# Sequence changes in a minibinder against molybdopterin synthase

The target was the molybdopterin synthase catalytic subunit from Actinomycetes.

Target sequence: MSTSTVLHSGVSEEPLDLNHALAVVGSADCGAVVGFGGVVRNHDGGREVDRLGYSAHPSAGRVISDIAGEIAQKYDGIRIWVAHRTGPLRIGDPALIAAVASGHRGEAFAACTELVDTVKARAPIWKEQFFTDGTVEWVGVDG

Starting minibinder sequence: RREVKQKLILKGKVIYEDENGNEVEVDAKAIELLDTGEVAIVTVDGERIYFSVEDRLILILGKDKIDLKWIINRMIKLMQ

Folding the sequences together gives this model.
């Protein structure tokens, strides 16, 4: 019975790199690697966006790490890397990166899906949308 | 007439304390920062409940309780 490992979890003000996360989770014991890149889109609700950012409650890193630990406990021998970007960013920048390695592709997909969905549901992180008309809206990562 | 300056869209329960000290829970769909300096919780039924920025408001996200003071202060800072 193999121990699962959380290799990285938390928030980052630095740009995220999915290729880096995929490389980090790799292992000779894991034949499957699954990644997810949540990127910022250029049209949100039909209004023109001037600039974007993410605000993270001070507990956000701990919440993401708790989630990663919970997912790791559900599977044998999986390896996890997960981070959410905070601060200002541009259209096309990764906002959320997750990578999961496993001995079996079914587990890799299932764990990655659950990890991403759970972070979006539980992390106290809000997207800051500054529209060209001067209004500001704050949307949770779930919306 | 109150004007909304910023809106935080959420899905969840918000907990506050009423005038009698009783804990009250509402299903919220948004929080609004108004030009008066007030904070409004918009319920799923569209009703607005008004608070000062000093009132304690707790958002429930899954297993976690999040004090909204931090994000409300962030909203205020970005308007300056």
């Amino acid at each position: 019975m193999s121990t699962s490992t959380v290799l990285h979890s938390g928030v980052s003000e630095e740009p995220l790199d999915l290729n880096h996360a995929l490389a980090v989770v790799g292992s000779a014991d894991c034949g499957a690697v699954v990644g997810f890149g949540g990127v910022v889109r250029n049209h949100d609700g039909g209004r023109e966006v001037d600039r974007l950012g993410y605000s993270a409650h001070p507990s956000a890193g701990r919440v993401i790490s708790d989630i990663a630990g919970e997912i790791a406990q559900k599977y044998d021998g999986i390896r996890i890397w997960v981070a959410h970007r905070t601060g200002p960013l541009r259209i096309g920048d990764p906002a959320l990166i997750a990578a999961v390695a496993s001995g079996h592709r079914g587990e890799a997909f299932a764990a990655c899906t659950e990890l991403v969905d759970t972070v979006k549901a539980r992390a106290p992180i809000w997207k800051e949308q500054f529209f060209t008309d001067g209004t500001v809206e704050w949307v949770g990562v779930d919306g | 007439r109150r004007e909304v300056k910023q809106k935080l869209i959420l899905k969840g329960k918000v907990i506050y304390e009423d005038e009698n000290g009783n804990e009250v829970e509402v299903d919220a769909k948004a929080i609004e920062l108004l030009d008066t300096g007030e904070v409004a919780i918009v319920t799923v039924d569209g009703e607005r409940i008004y608070f000062s920025v000093e009132d304690r408001l707790i958002l429930i996200l899954g297993k976690d309780k999040i004090d909204l003071k931090w994000i409300i202060n962030r909203m205020i800072k970005l308007m300056q």

All structures and outcomes below are computational predictions, and none was measured experimentally.

## 1. G62A

Binder loop residue G62 lay just within reach of target R122. Applied to the starting design, G62A was predicted to be detrimental to binding. Alanine packed against R122 and binder K7 gained a backbone hydrogen bond to target V136, but binder D64 lost its salt bridge to target R62. The loop may have needed glycine's conformational freedom.

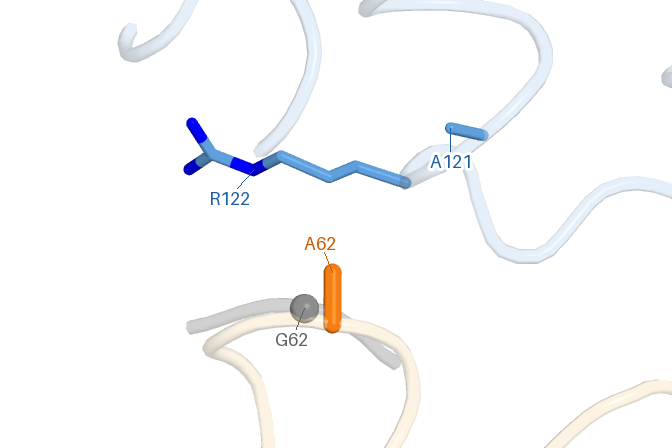
G62A beside target A121 and R122, with the old side chain in gray, the new one in orange and target residues in blue. These views use one predicted model apiece and draw its polar contacts as dashes; the text counts only contacts that most of the models share.

## 2. L59W/M75L

Binder loop residue L59 grazed target W126, while helix residue M75 rested on target W138. With L59W/M75L in place, the mutant underperformed the starting design in the model. W59 packed against target W126 and V141, and L75 still met W138, but binder Q6 lost its hydrogen bond to W138. The effects of the two changes could not be separated.

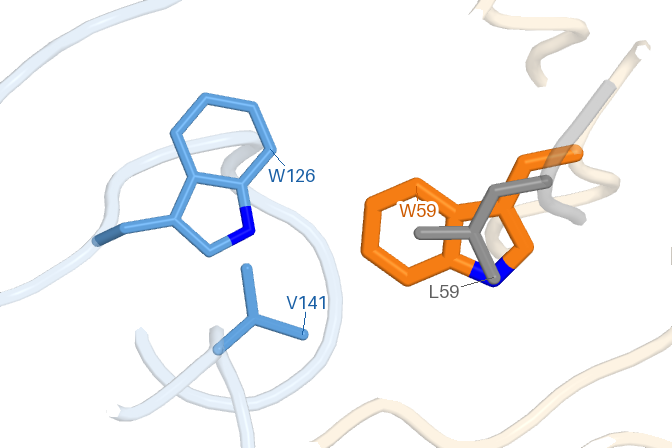
L59W with target W126 and V141.

## 3. M75R

M75R replaced the binder methionine that lay against target W138. In this model, the change appeared to leave the binder far worse at binding. The mutant could not be placed reliably on the target, so its contacts were unknown. Burying a charge at a nonpolar contact was a plausible cause.

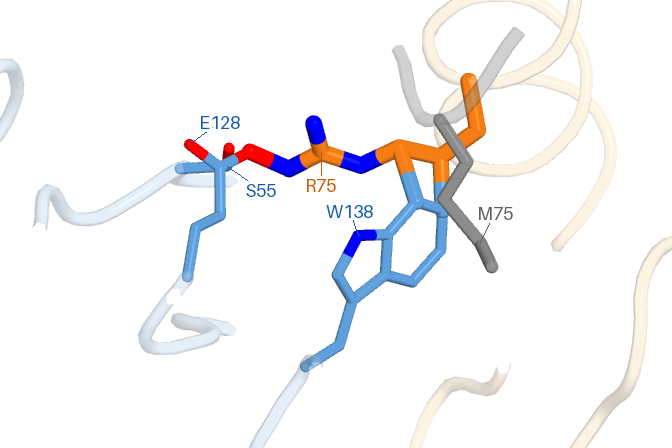
M75R with target S55, E128 and W138.

## 4. K7T/L78M

Binder strand residue K7 made a backbone hydrogen bond with target W138, and helix residue L78 touched target F130 and W138. When K7T/L78M was introduced, predicted binding improved, and this mutant became the working design. T7 paired with the backbones of target V136 and W138, binder I9 gained packing against target V139, and M78 kept leucine's partners. Threonine's preference for strands may have steadied the pairing, although neither change was tested alone here.

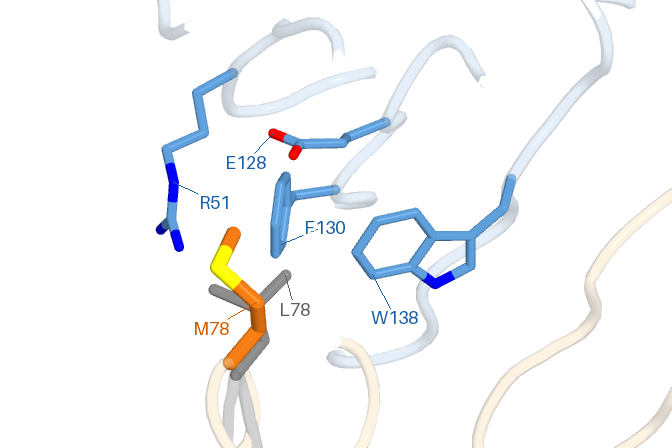
L78M with target R51, E128, F130 and W138.

## 5. L68W

Binder helix residue L68 made only glancing contact with target W126. When L68W was applied, binding was expected to weaken greatly relative to the working design. The tryptophan found no stable partner, and binder I9 lost a backbone hydrogen bond to target G140 while binder K5 gained one to target V136. The bulky ring may have disturbed how the helix and strand sat together.

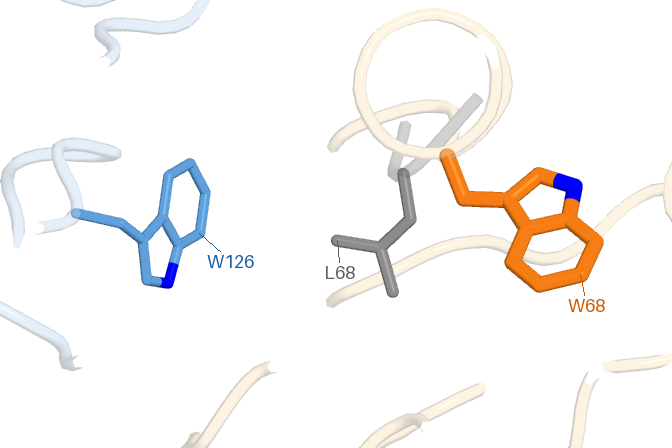
L68W with target W126.

## 6. L61F

Binder loop residue L61 packed against target R122 and P124. Applied to the working design, L61F was predicted to be strongly detrimental to binding. Phenylalanine kept both partners and added target A123, while binder W70 lost contact with target S55. The larger ring possibly fitted this loop poorly, but the contacts did not explain the size of the decline.

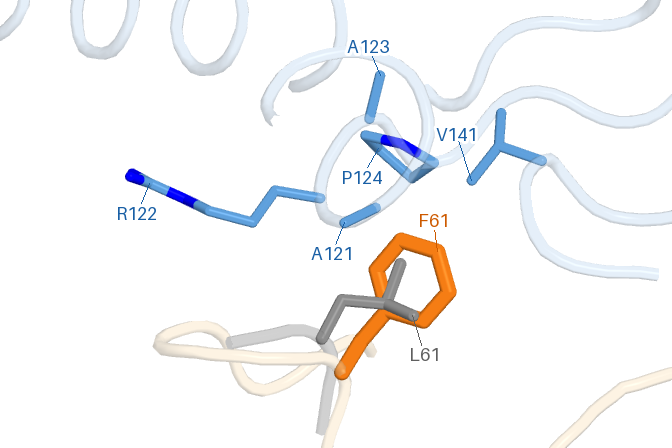
L61F with target A121, R122, A123, P124 and V141.

## 7. I66Y

Binder loop residue I66 sat against target H57 and P124. With I66Y in place, the modelled binder fell short of the working design. Tyrosine retained those contacts, reached target V63 and hydrogen-bonded to the backbone of target R122. However, binder L61 lost target P124, and binder D64 lost its salt bridge to target R62. Accommodating the ring apparently cost its neighbours more than it contributed.

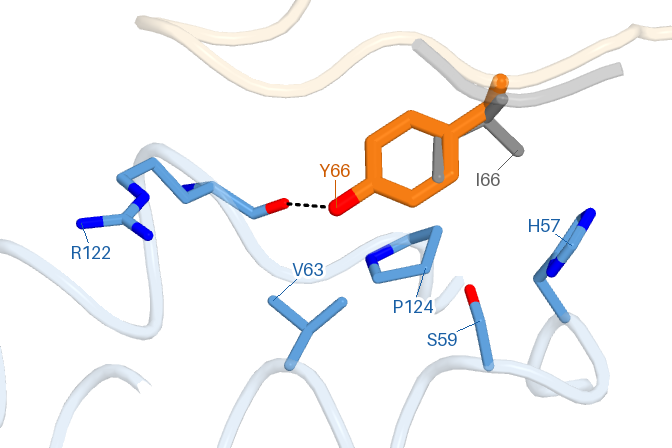
I66Y with target H57, S59, V63, R122 and P124.

## 8. W70L

Binder helix residue W70 covered target S55, A56, H57 and P58. In this model, W70L appeared to make the binder much worse at binding. Leucine touched only P58, suggesting that this stretch of the target called for the broad, flat surface of an indole ring.

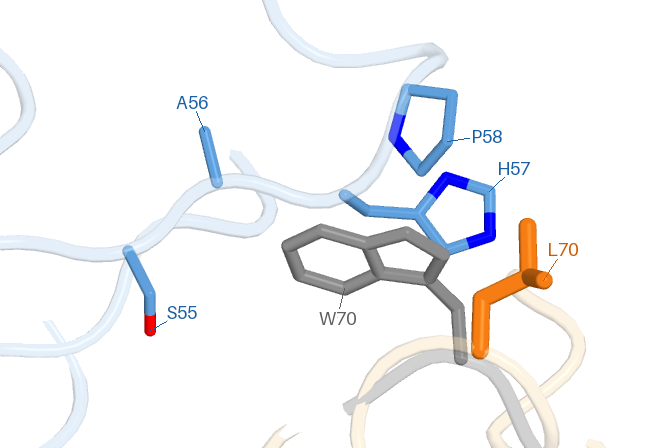
W70L with target S55, A56, H57 and P58.

## 9. L8N

Binder strand residue L8 lay against target W126 and W138. When L8N was introduced into the working design, predicted binding declined. Asparagine hydrogen-bonded to W126 and still touched W138, but binder Q6 and T7 lost contacts with target V136, and binder I9 with target V139. A polar amide was probably a poor substitute for leucine beside these aromatic rings.

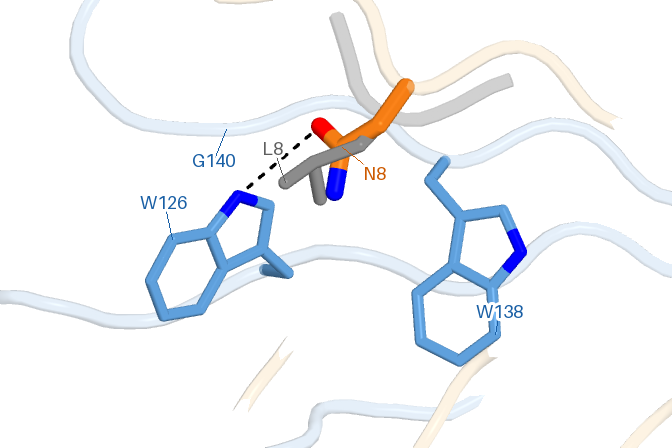
L8N with target W126, W138 and G140.

## 10. K5Q

Binder strand residue K5 only brushed target T135 and V136. When K5Q was applied, binding was expected to persist essentially unchanged, and the change was not carried forward. Glutamine made no lasting target contact, consistent with a peripheral position that contributed little.

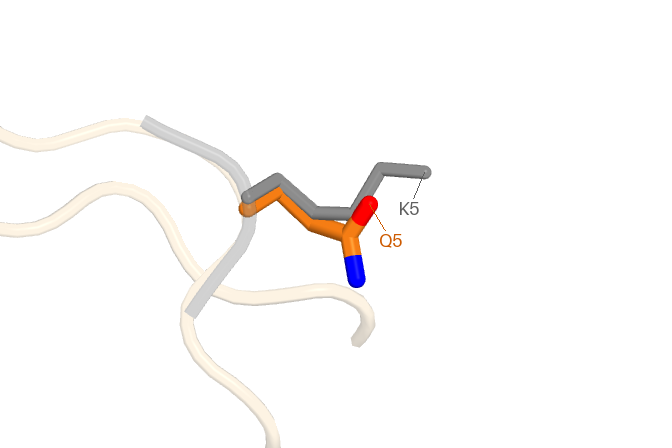
K5Q, with no target residue close enough to be drawn.

## 11. L59G

L59G removed the binder loop side chain that lightly touched target W126. Applied to the working design, it was predicted to harm binding. Glycine had no stable target contact. Binder L61 gained contact with W126, but binder I9 lost its backbone bond to target G140, and binder D64 its salt bridge to target R62. Added flexibility may have loosened the loop.

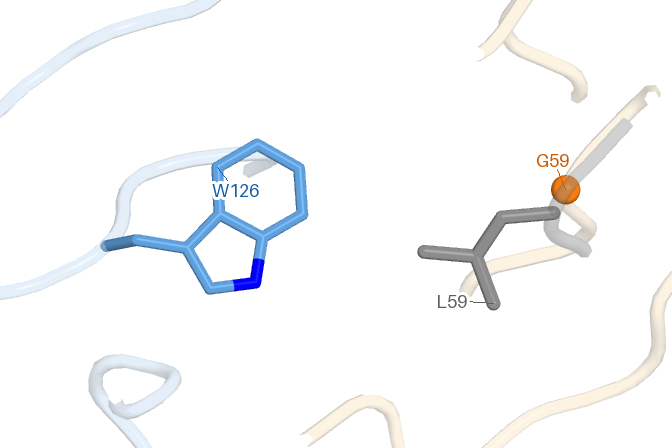
L59G with target W126.

## 12. L8V/W70Y

Binder L8 contacted target W126 and W138, and binder W70 spanned target S55 through P58. With L8V/W70Y in place, the mutant was predicted to underperform the working design by a wide margin. V8 kept both partners, although binder T7 lost its backbone bond to target V136. Y70 hydrogen-bonded to the backbone of target A56 but packed against only H57 and P58. Both smaller side chains may have reduced packing, and neither could be singled out.

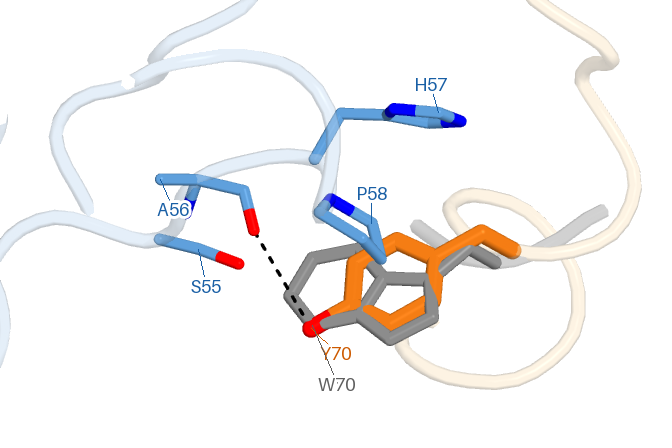
W70Y with target S55, A56, H57 and P58.

## 13. L61V

L61V shortened the binder side chain that met target R122 and P124. In this model, the change appeared to leave the binder worse at binding than the working design. Valine kept R122 but no longer reached P124. Together with L61F, this suggested that leucine's size and shape suited the site in this pose.

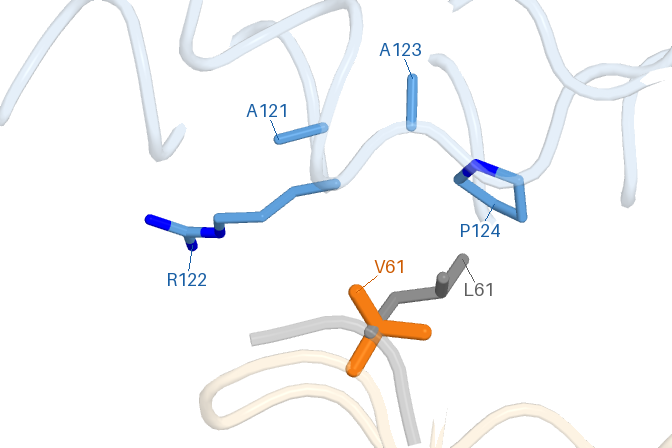
L61V with target A121, R122, A123 and P124.

## 14. D64E

Binder loop residue D64 formed salt bridges with target R62 and R122, touched target V63 and lay near the like-charged target D66. When D64E was introduced, computed binding improved, and the mutant became the working design. Glutamate had the same partners, so the contacts alone did not explain the gain. Its extra methylene may have allowed better salt-bridge geometry.

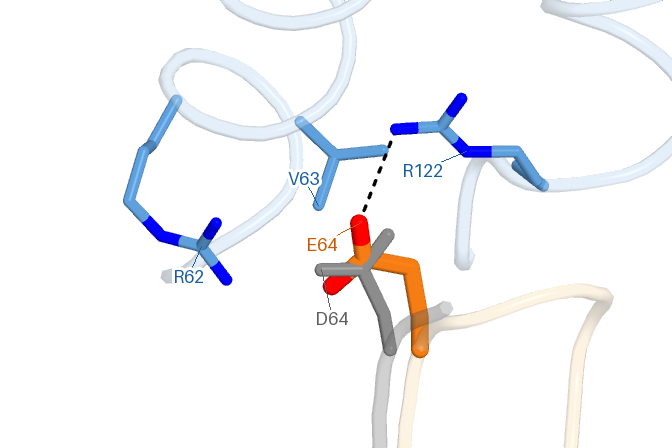
D64E with target R62, V63 and R122.

## 15. L59E

L59E put an acid in place of the binder leucine that grazed target W126. When it was applied, binding was expected to strengthen, and the change joined the working design. Glutamate made no persistent target contact, but the binder shifted on the target. Binder L8 gained packing against target V136, and binder I9 gained a backbone bond to V136 and contact with target E137. Binder Q6 and T7 lost their hydrogen bonds to target W138. The benefit was probably indirect, arising from the altered pose and strand pairing.

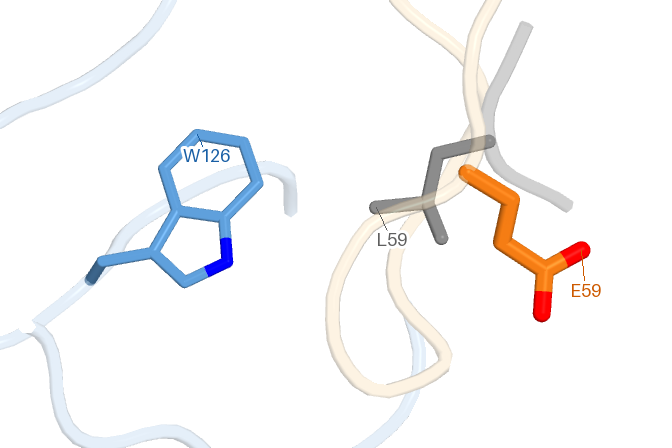
L59E with target W126.

## 16. M78L

In the shifted pose, binder M78 rested on target V136 and W138. Applied to the working design, the reversion M78L was predicted to be neutral for binding, and M78 was retained. Leucine packed against target F130 instead, so either nonpolar residue seemed adequate. This hinted that K7T had driven the gain in mutant 4, although the pose had since changed.

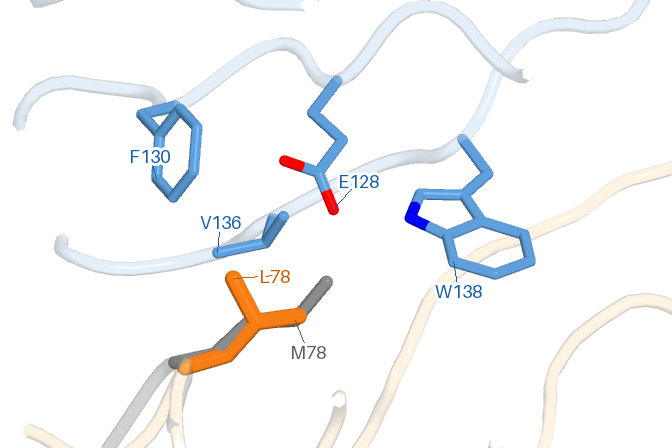
M78L with target E128, F130, V136 and W138.

## Final design and target preferences

The best design was mutant 15, which carried K7T/L59E/D64E/L78M. It was predicted to bind far better than the starting design, and its interface was modelled with confidence.

Final sequence: RREVKQTLILKGKVIYEDENGNEVEVDAKAIELLDTGEVAIVTVDGERIYFSVEDRLIEILGKEKIDLKWIINRMIKMMQ

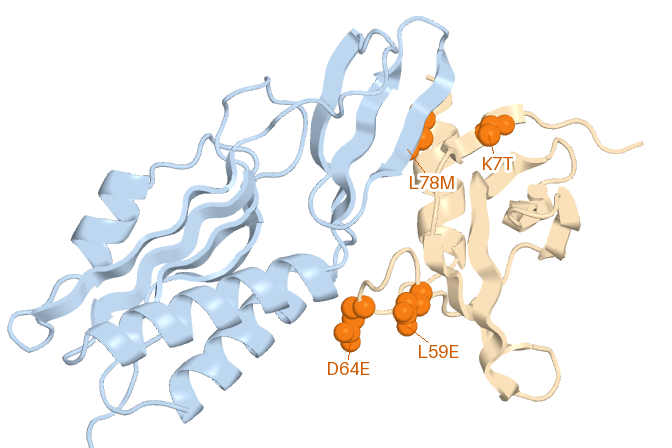
The whole final complex, with the target in pale blue, the binder in pale orange and side chains that differ from the start as orange spheres.

The predictions favored a binder that paired a strand with the target's backbone and covered target W126 and W138 with nonpolar side chains. In the final complex, binder I9 supplied the backbone bonds to target V136 and W138, while binder L8, L10, I60, W70, I71 and M78 surrounded W138. Leucine was preferred to asparagine at binder position 8, and position 78 accepted methionine or leucine. Binder position 70 favored tryptophan, whose ring also covered target A56, H57, P58 and W126.

In the binder loop, the predictions favored medium-sized aliphatic residues at 61 and 66 and glycine at 62, all tested before the pose shifted. Glutamate was preferred at 59, apparently indirectly, and at 64, where it formed a salt bridge with target R122. Further polar contacts, not probed by any change, linked binder K63 to the backbone of target K120 and I125, binder D67 to target H57, and binder R74 to target S55 and E128.

The binder changes predicted to be worth avoiding were aromatic bulk at 61, 66 or 68, smaller side chains at 61 or 70, glycine at 59 and arginine at 75. An added contact or hydrogen bond was not enough to improve predicted binding, and it often came with the loss of neighbouring interactions.